Side-chain edits in a nanobody designed against an ArnR1-like protein

The target is an ArnR1-like winged helix-turn-helix domain-containing protein from Spirosoma, possibly a single domain of it: MIITFAQYCILTATYNGATASEVQCKTTLNPLMINFYLNELLKSGFVMIVEQKNTEPLRYEVSELGLIYIEDYERANPELVIRRATYEAGKQ

The starting binder is a nanobody, numbered sequentially along its chain: EVQLQASGGGLVQPGGSLRLSCAASGITVSRVIMSWYRQAPGKQREVVATILRDGGTYYQDSVEGRFTISRDMAKNTVYLQMNSLKPEDTAVYFCNALSVDGGITSYWGQGTQVTVSS

The two are predicted to dock like this:
Amino acid sequence: MIITFAQYCILTATYNGATASEVQCKTTLNPLMINFYLNELLKSGFVMIVEQKNTEPLRYEVSELGLIYIEDYERANPELVIRRATYEAGKQ
Amino acid sequence: EVQLQASGGGLVQPGGSLRLSCAASGITVSRVIMSWYRQAPGKQREVVATILRDGGTYYQDSVEGRFTISRDMAKNTVYLQMNSLKPEDTAVYFCNALSVDGGITSYWGQGTQVTVSS
Repeated sequence: MIITFAQYCILTATYNGATASEVQCKTTLNPLMINFYLNELLKSGFVMIVEQKNTEPLRYEVSELGLIYIEDYERANPELVIRRATYEAGKQ
Repeated sequence: EVQLQASGGGLVQPGGSLRLSCAASGITVSRVIMSWYRQAPGKQREVVATILRDGGTYYQDSVEGRFTISRDMAKNTVYLQMNSLKPEDTAVYFCNALSVDGGITSYWGQGTQVTVSS
């Protein structure tokens, strides 16, 4: 499966964990679509929900499968210039 | 130095089977994300199977149930068992290692040709 530009932007925005609001700010994508995209990526296993307190918004982090799709997108689109945070897995 | 050496390709009839091997050196296959990709003529290279560091597996829909990715820790080798092969599986197959330590780095093996033809 080939990911879209919108999905790519969301995956990279979640490198070190992000709430839906943080993804909206980082990507400037249509806010009405952010939760839809996050839910689709969650179902596909490309993002995961990280542990959090009950009273705080959900945090999403790109999964190892999602990282493969980011790399595939960047290889197919070498003109992209995106600053990526250093990826730090929750388990090492 | 990281090296990935893919082998096991060949010519096979429809319905046949092949096992591809990817021998790794310079990395430990359980510490990276290992994948098999394929590229048919005129098409983009695509991921067909992935084994995650925890051993979880993922398959492209078109190969699920027919292909199996596995690894042998003692040999530091990843395999792709390909059963019930179809002409549309004809492609050059590549193994890939994705390291996530201190950044994201991709390593590629040389391709091995798989041809499914009568």

All structures here are modeled, and every effect on binding is a prediction rather than a measurement.

The first variant carries Ile33Leu + Gly56Ser + Tyr58His. In the binder, Ile33 of CDR1 lies against the target's Glu64 and Ile68, while in CDR2 Gly56 makes no lasting contact and Tyr58 meets the target's Leu65. Next to the starting design, this variant is predicted to bind better, and it becomes the reference. Leu33 and His58 keep the same partners and Ser56 finds none. Elsewhere, binder Tyr37 loses its hydrogen bond to target Asp72. No single edit can be credited from this comparison.

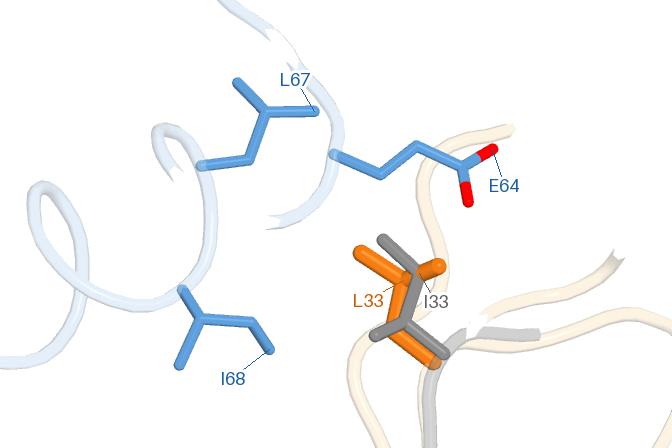
Ile33Leu beside target Glu64, Leu67 and Ile68, with the old side chain gray, the new one orange and target residues blue. Throughout, dashed lines are the polar contacts of just the one model drawn; only those that persist from model to model count as bonds in the text.

Ser35Gly removes a CDR1 side chain that only grazes the target's Ile68. This edit is predicted to weaken binding greatly, and no reliable pose emerges. So slight a contact does not explain the loss; glycine may make the binder's own fold less rigid.

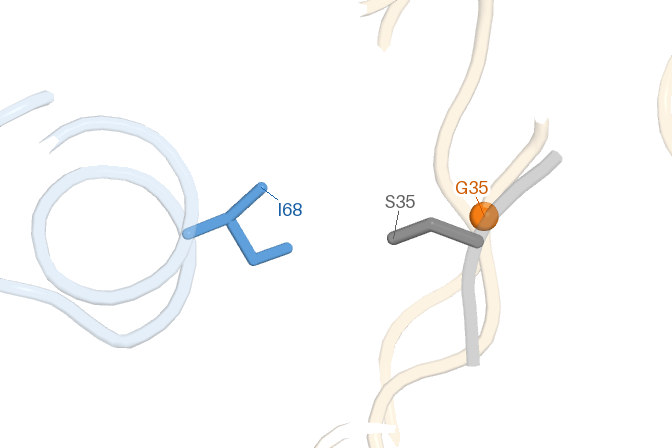
Ser35Gly near target Ile68.

In Leu33Tyr + Arg53Tyr + Ile104Gln, Leu33 starts against the target's Glu64 and Ile68, and Ile104 of CDR3 against its Tyr87. Arg53 of CDR2 rests on target Glu64, forming a salt bridge and a backbone hydrogen bond. The combination is predicted to disfavor complex formation strongly, leaving no dependable pose. Added bulk, lost charge and a polar replacement for isoleucine could each contribute.

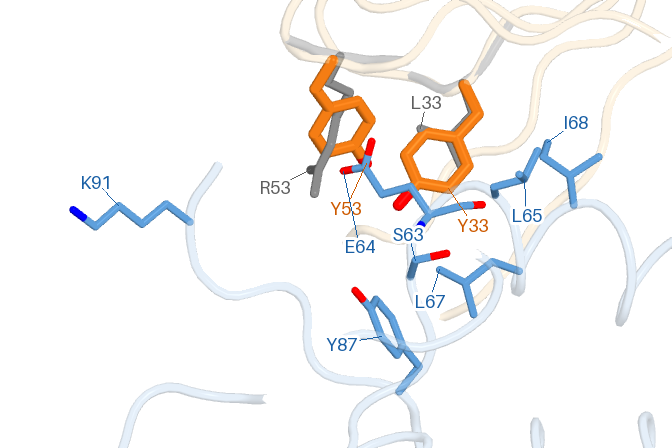
Leu33Tyr and Arg53Tyr laid onto the earlier design's pose, near target Glu64, Leu65, Leu67 and Ile68.

The binder is next altered by Arg31Gly, at a CDR1 position with no persistent target contact. Its predicted grip stays about as it was, and the reference is retained. Gly31 also has no steady partner, suggesting that this position lies outside the interface.

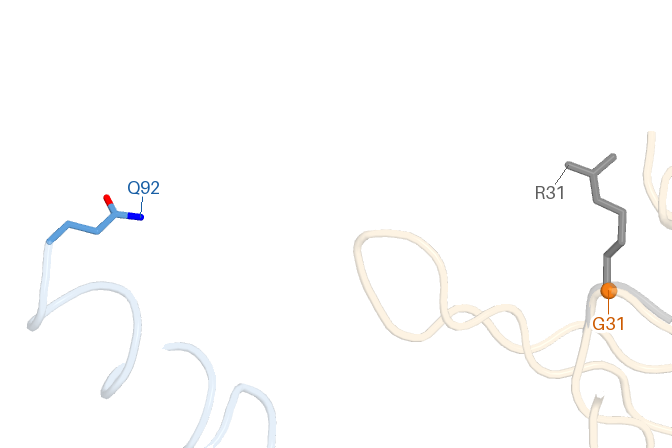
Arg31Gly with target Gln92.

Arg53Asn replaces only the arginine paired with the target's Glu64. Compared with the reference, this variant is predicted to bind far worse, and it cannot be placed with confidence. Asparagine is shorter and neutral, so the likely cause is loss of the salt bridge.

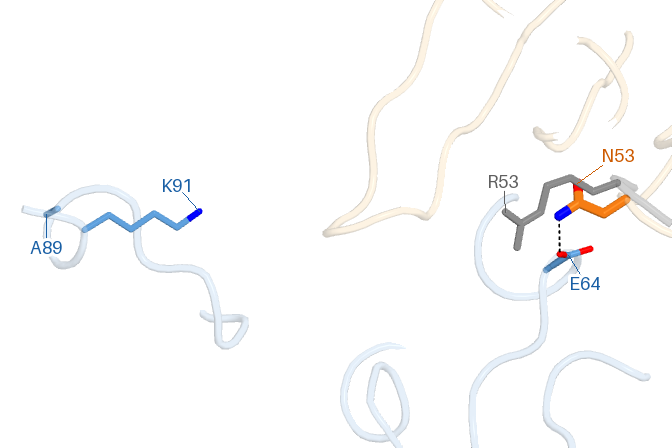
Arg53Asn with target Glu64, Ala89 and Lys91.

Thr50Ile changes a CDR2 residue that sits against the target's Ile68. The edit is predicted to strengthen binding and is carried into the reference. Ile50 keeps that contact and, in this model, also reaches target Tyr69. Exchanging a hydroxyl for hydrocarbon probably suits this nonpolar patch of helix.

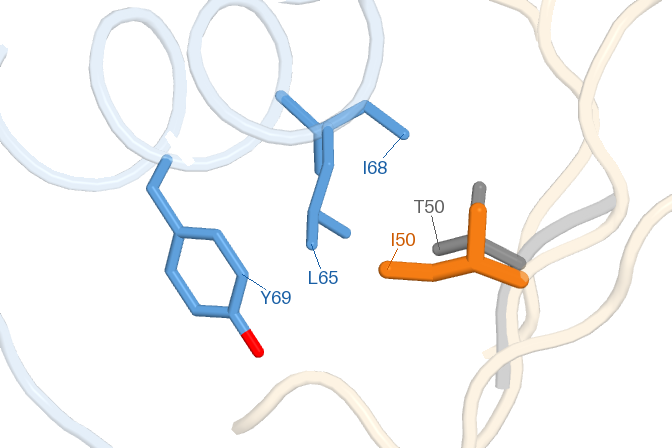
Thr50Ile with target Leu65, Ile68 and Tyr69.

Leu33Ile restores the starting residue where leucine meets the target's Glu64 and Ile68. It likely disfavors complex formation, by prediction, and is not kept. Ile33 touches the same residues, and binder Tyr37 even regains its hydrogen bond to target Asp72, so the contacts do not explain the decline. Leucine, which branches farther from the backbone, may simply fit better. This reversal suggests that Ile33Leu contributed to the first variant's gain.

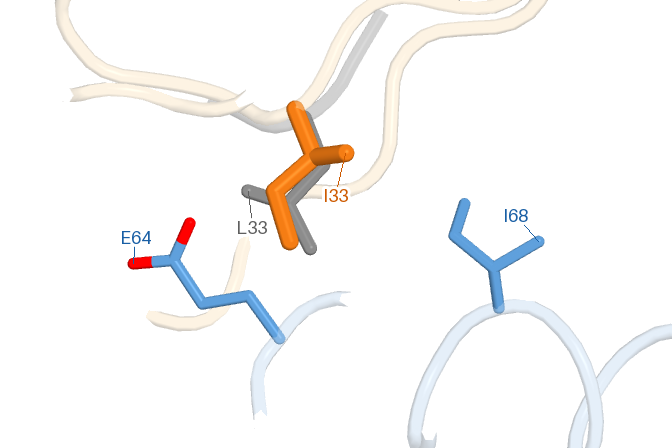
Leu33Ile with target Glu64 and Ile68.

Ser106Tyr enlarges a CDR3 residue lying against the target's Glu71. The binder's modeled grip is thereby loosened severely, and no credible pose remains. There is probably too little room for an aromatic ring this close to the helix.

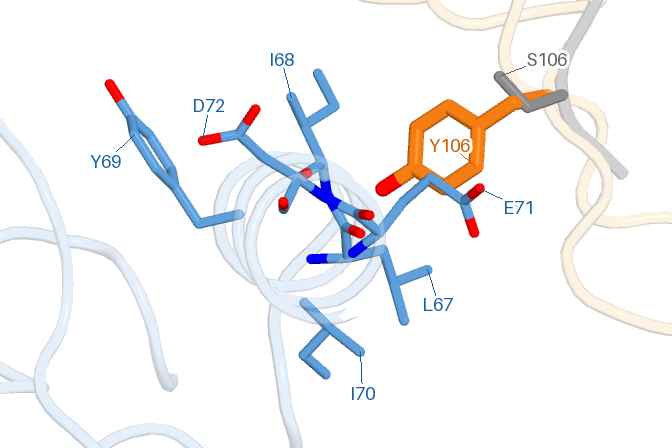
Ser106Tyr laid onto the earlier design's pose, near target Ile68, Glu71 and Asp72.

Leu33Ile + Leu52Phe + Arg53Gly alters the binder residues clustered around the target's Glu64: Leu33, which also meets Ile68, Leu52 of CDR2, and the salt-bridging Arg53. Against the reference, the variant is predicted to bind far worse, with no well-defined pose. Leu33Ile and removal of the arginine have each been unfavorable alone, so nothing can be concluded about Phe52.

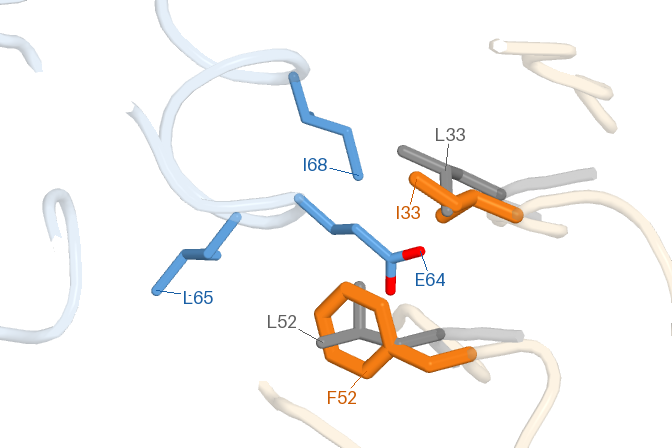
Leu52Phe and Leu33Ile with target Glu64, Leu65 and Ile68.

Ile104Leu changes a CDR3 residue that, in the current reference, contacts the target's Tyr15. This edit is predicted to strengthen binding, and the variant becomes the reference. Leu104 instead settles against target Leu67, Ile70, Glu71 and Arg84, while binder Leu98 gives up its contact with Leu67. The different branching seems to let leucine nestle against the helix, among nonpolar side chains and the hydrocarbon stems of charged ones.

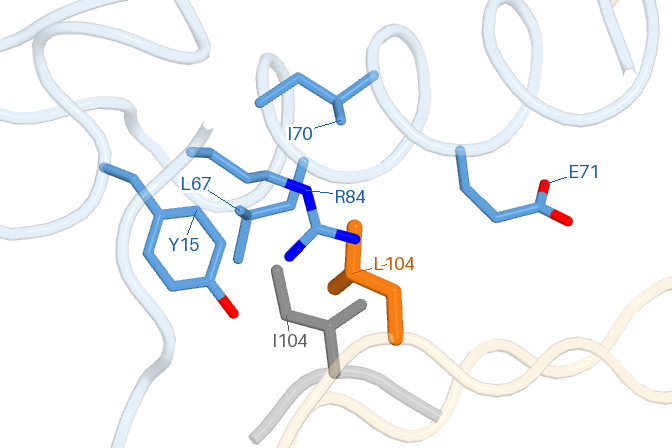
Ile104Leu with target Tyr15, Leu67, Ile70, Glu71 and Arg84.

Leu104Ser puts a small polar residue where leucine engages the target's Leu67, Ile70, Glu71 and Arg84. It is expected to disfavor complex formation strongly. Ser104 merely brushes Glu71, and binder Ser106 loses its hydrogen bond to that glutamate. Contacts gained by binder Val47 and Ile50 evidently cannot make up for the lost hydrophobic packing.

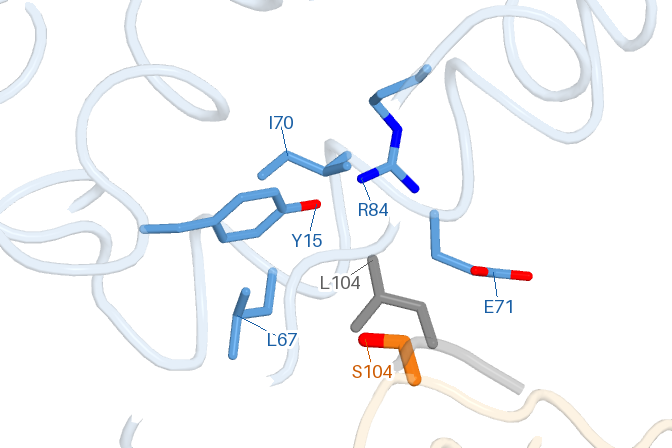
Leu104Ser with target Tyr15, Leu67, Ile70, Glu71 and Arg84.

With Arg53Pro, the binder is again altered at the residue that forms a salt bridge and backbone hydrogen bond with the target's Glu64. Its predicted grip is loosened drastically, and the pose becomes uncertain. Proline lacks both a charge and a backbone amide hydrogen. Since asparagine keeps that hydrogen and also fares poorly, the missing long, charged side chain is the likelier common cause.

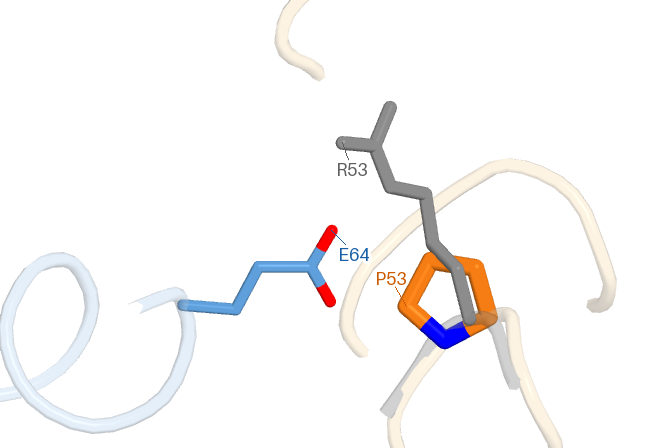
Arg53Pro laid onto the earlier design's pose, near target Glu64.

Arg31Ala shortens the CDR1 arginine that has no steady partner on the target. The variant is predicted to bind about as well as the reference, which stays unchanged. Like glycine, alanine makes no lasting contact, so the charge here appears dispensable.

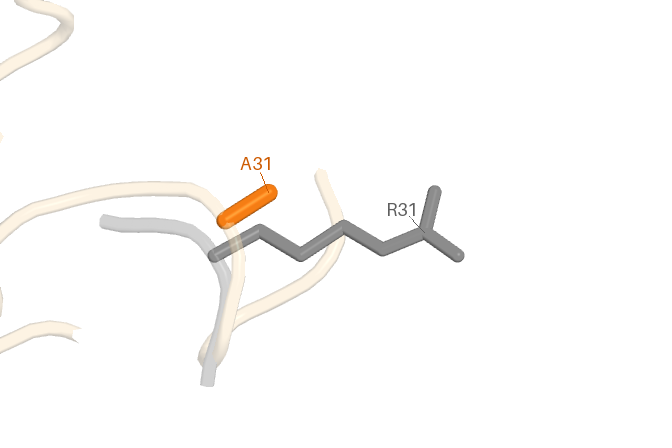
Arg31Ala, with no target residue close enough to be drawn.

Leu33Phe introduces a ring where leucine rests on the target's Glu64 and Ile68. This edit is predicted to weaken binding greatly. Phe33 keeps both partners and adds target Leu67, but binder Arg53 loses its packing and backbone hydrogen bond with Glu64, and binder Val47 parts from target Tyr69. The ring probably wedges the surfaces apart, costing more than it adds.

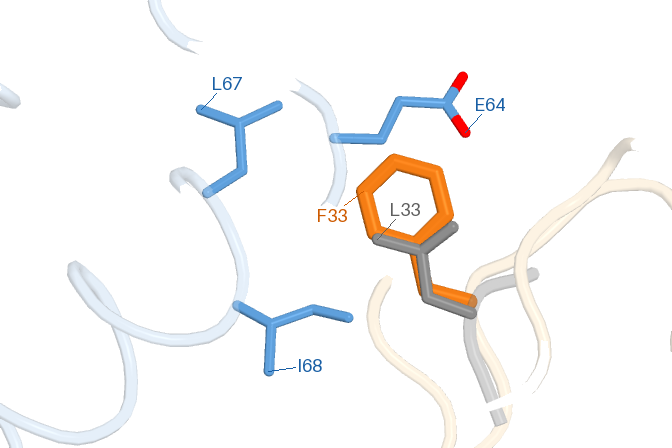
Leu33Phe with target Glu64, Leu67 and Ile68.

Ile50Trp enlarges the CDR2 residue resting on the target's Ile68. The models indicate that it strongly disfavors complex formation. Trp50 spreads across target Met1, Leu65, Ile68 and Tyr69, but the wider contact need not mean a better fit. Given the gain from threonine to isoleucine, this site seems to favor a nonpolar side chain of moderate size.

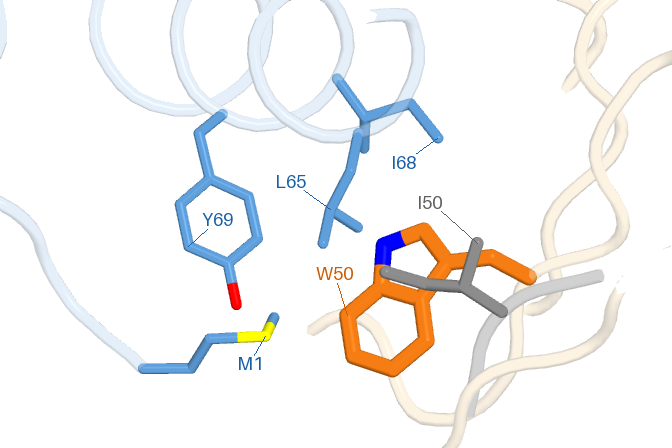
Ile50Trp with target Met1, Leu65, Ile68 and Tyr69.

The binder is then altered by Thr28Ile + Leu52Val + Gly102Asn. Thr28 of CDR1 has no stable contact, Leu52 lies against the target's Glu64, and Gly102 of CDR3 skims its Tyr87. The predicted grip is essentially unchanged, and the edits are not adopted. Ile28 remains free, Val52 still meets Glu64, and Asn102 lightly touches target Thr86. These changes appear tolerated, although opposing effects could cancel.

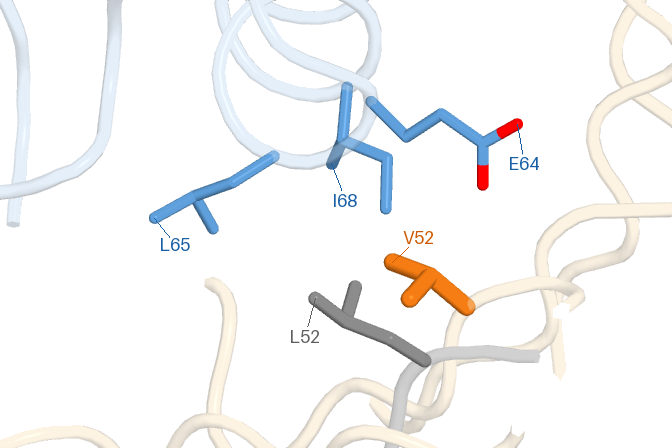
Leu52Val with target Glu64, Leu65 and Ile68.

The best design overall carries Ile33Leu + Thr50Ile + Gly56Ser + Tyr58His + Ile104Leu. It is predicted to bind far better than the starting nanobody, although its interface is modeled with only moderate confidence.

Its sequence is: EVQLQASGGGLVQPGGSLRLSCAASGITVSRVLMSWYRQAPGKQREVVAIILRDGSTHYQDSVEGRFTISRDMAKNTVYLQMNSLKPEDTAVYFCNALSVDGGLTSYWGQGTQVTVSS

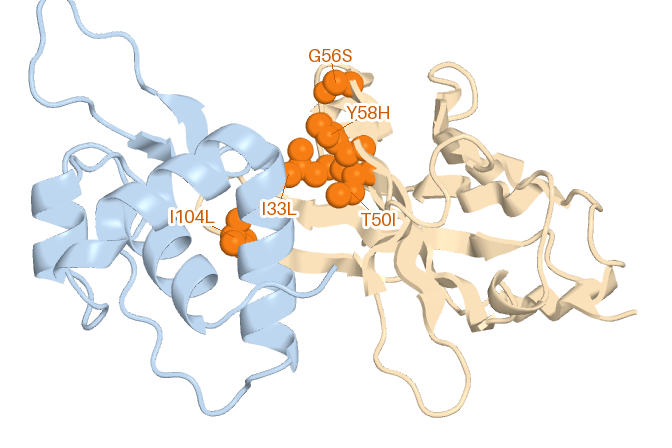
The final complex, with the target pale blue, the binder pale orange and side chains that differ from the start as orange spheres.

For this target, the predictions favor a binder that covers the helical surface from Glu64 to Arg75 with moderately sized aliphatic side chains, flanked by polar anchors. Target Ile68 is central, met by binder Leu33, Ile50 and Leu98, while binder Leu104 occupies the site between target Leu67, Ile70, Glu71 and Arg84. Leucine is preferred to isoleucine at binder positions 33 and 104, and isoleucine to threonine at 50. The target's glutamates supply the anchors: Glu64 pairs with binder Arg53, and Glu71 hydrogen-bonds to the small Ser106. Binder Ser35 is also worth keeping, whereas position 31 appears permissive.

The predictions argue against aromatic rings at binder positions 33, 50 and 106, a small polar residue at 104, glycine at 35, and loss of the arginine at 53. On this surface they favor a close fit over side chains that simply reach more of the target.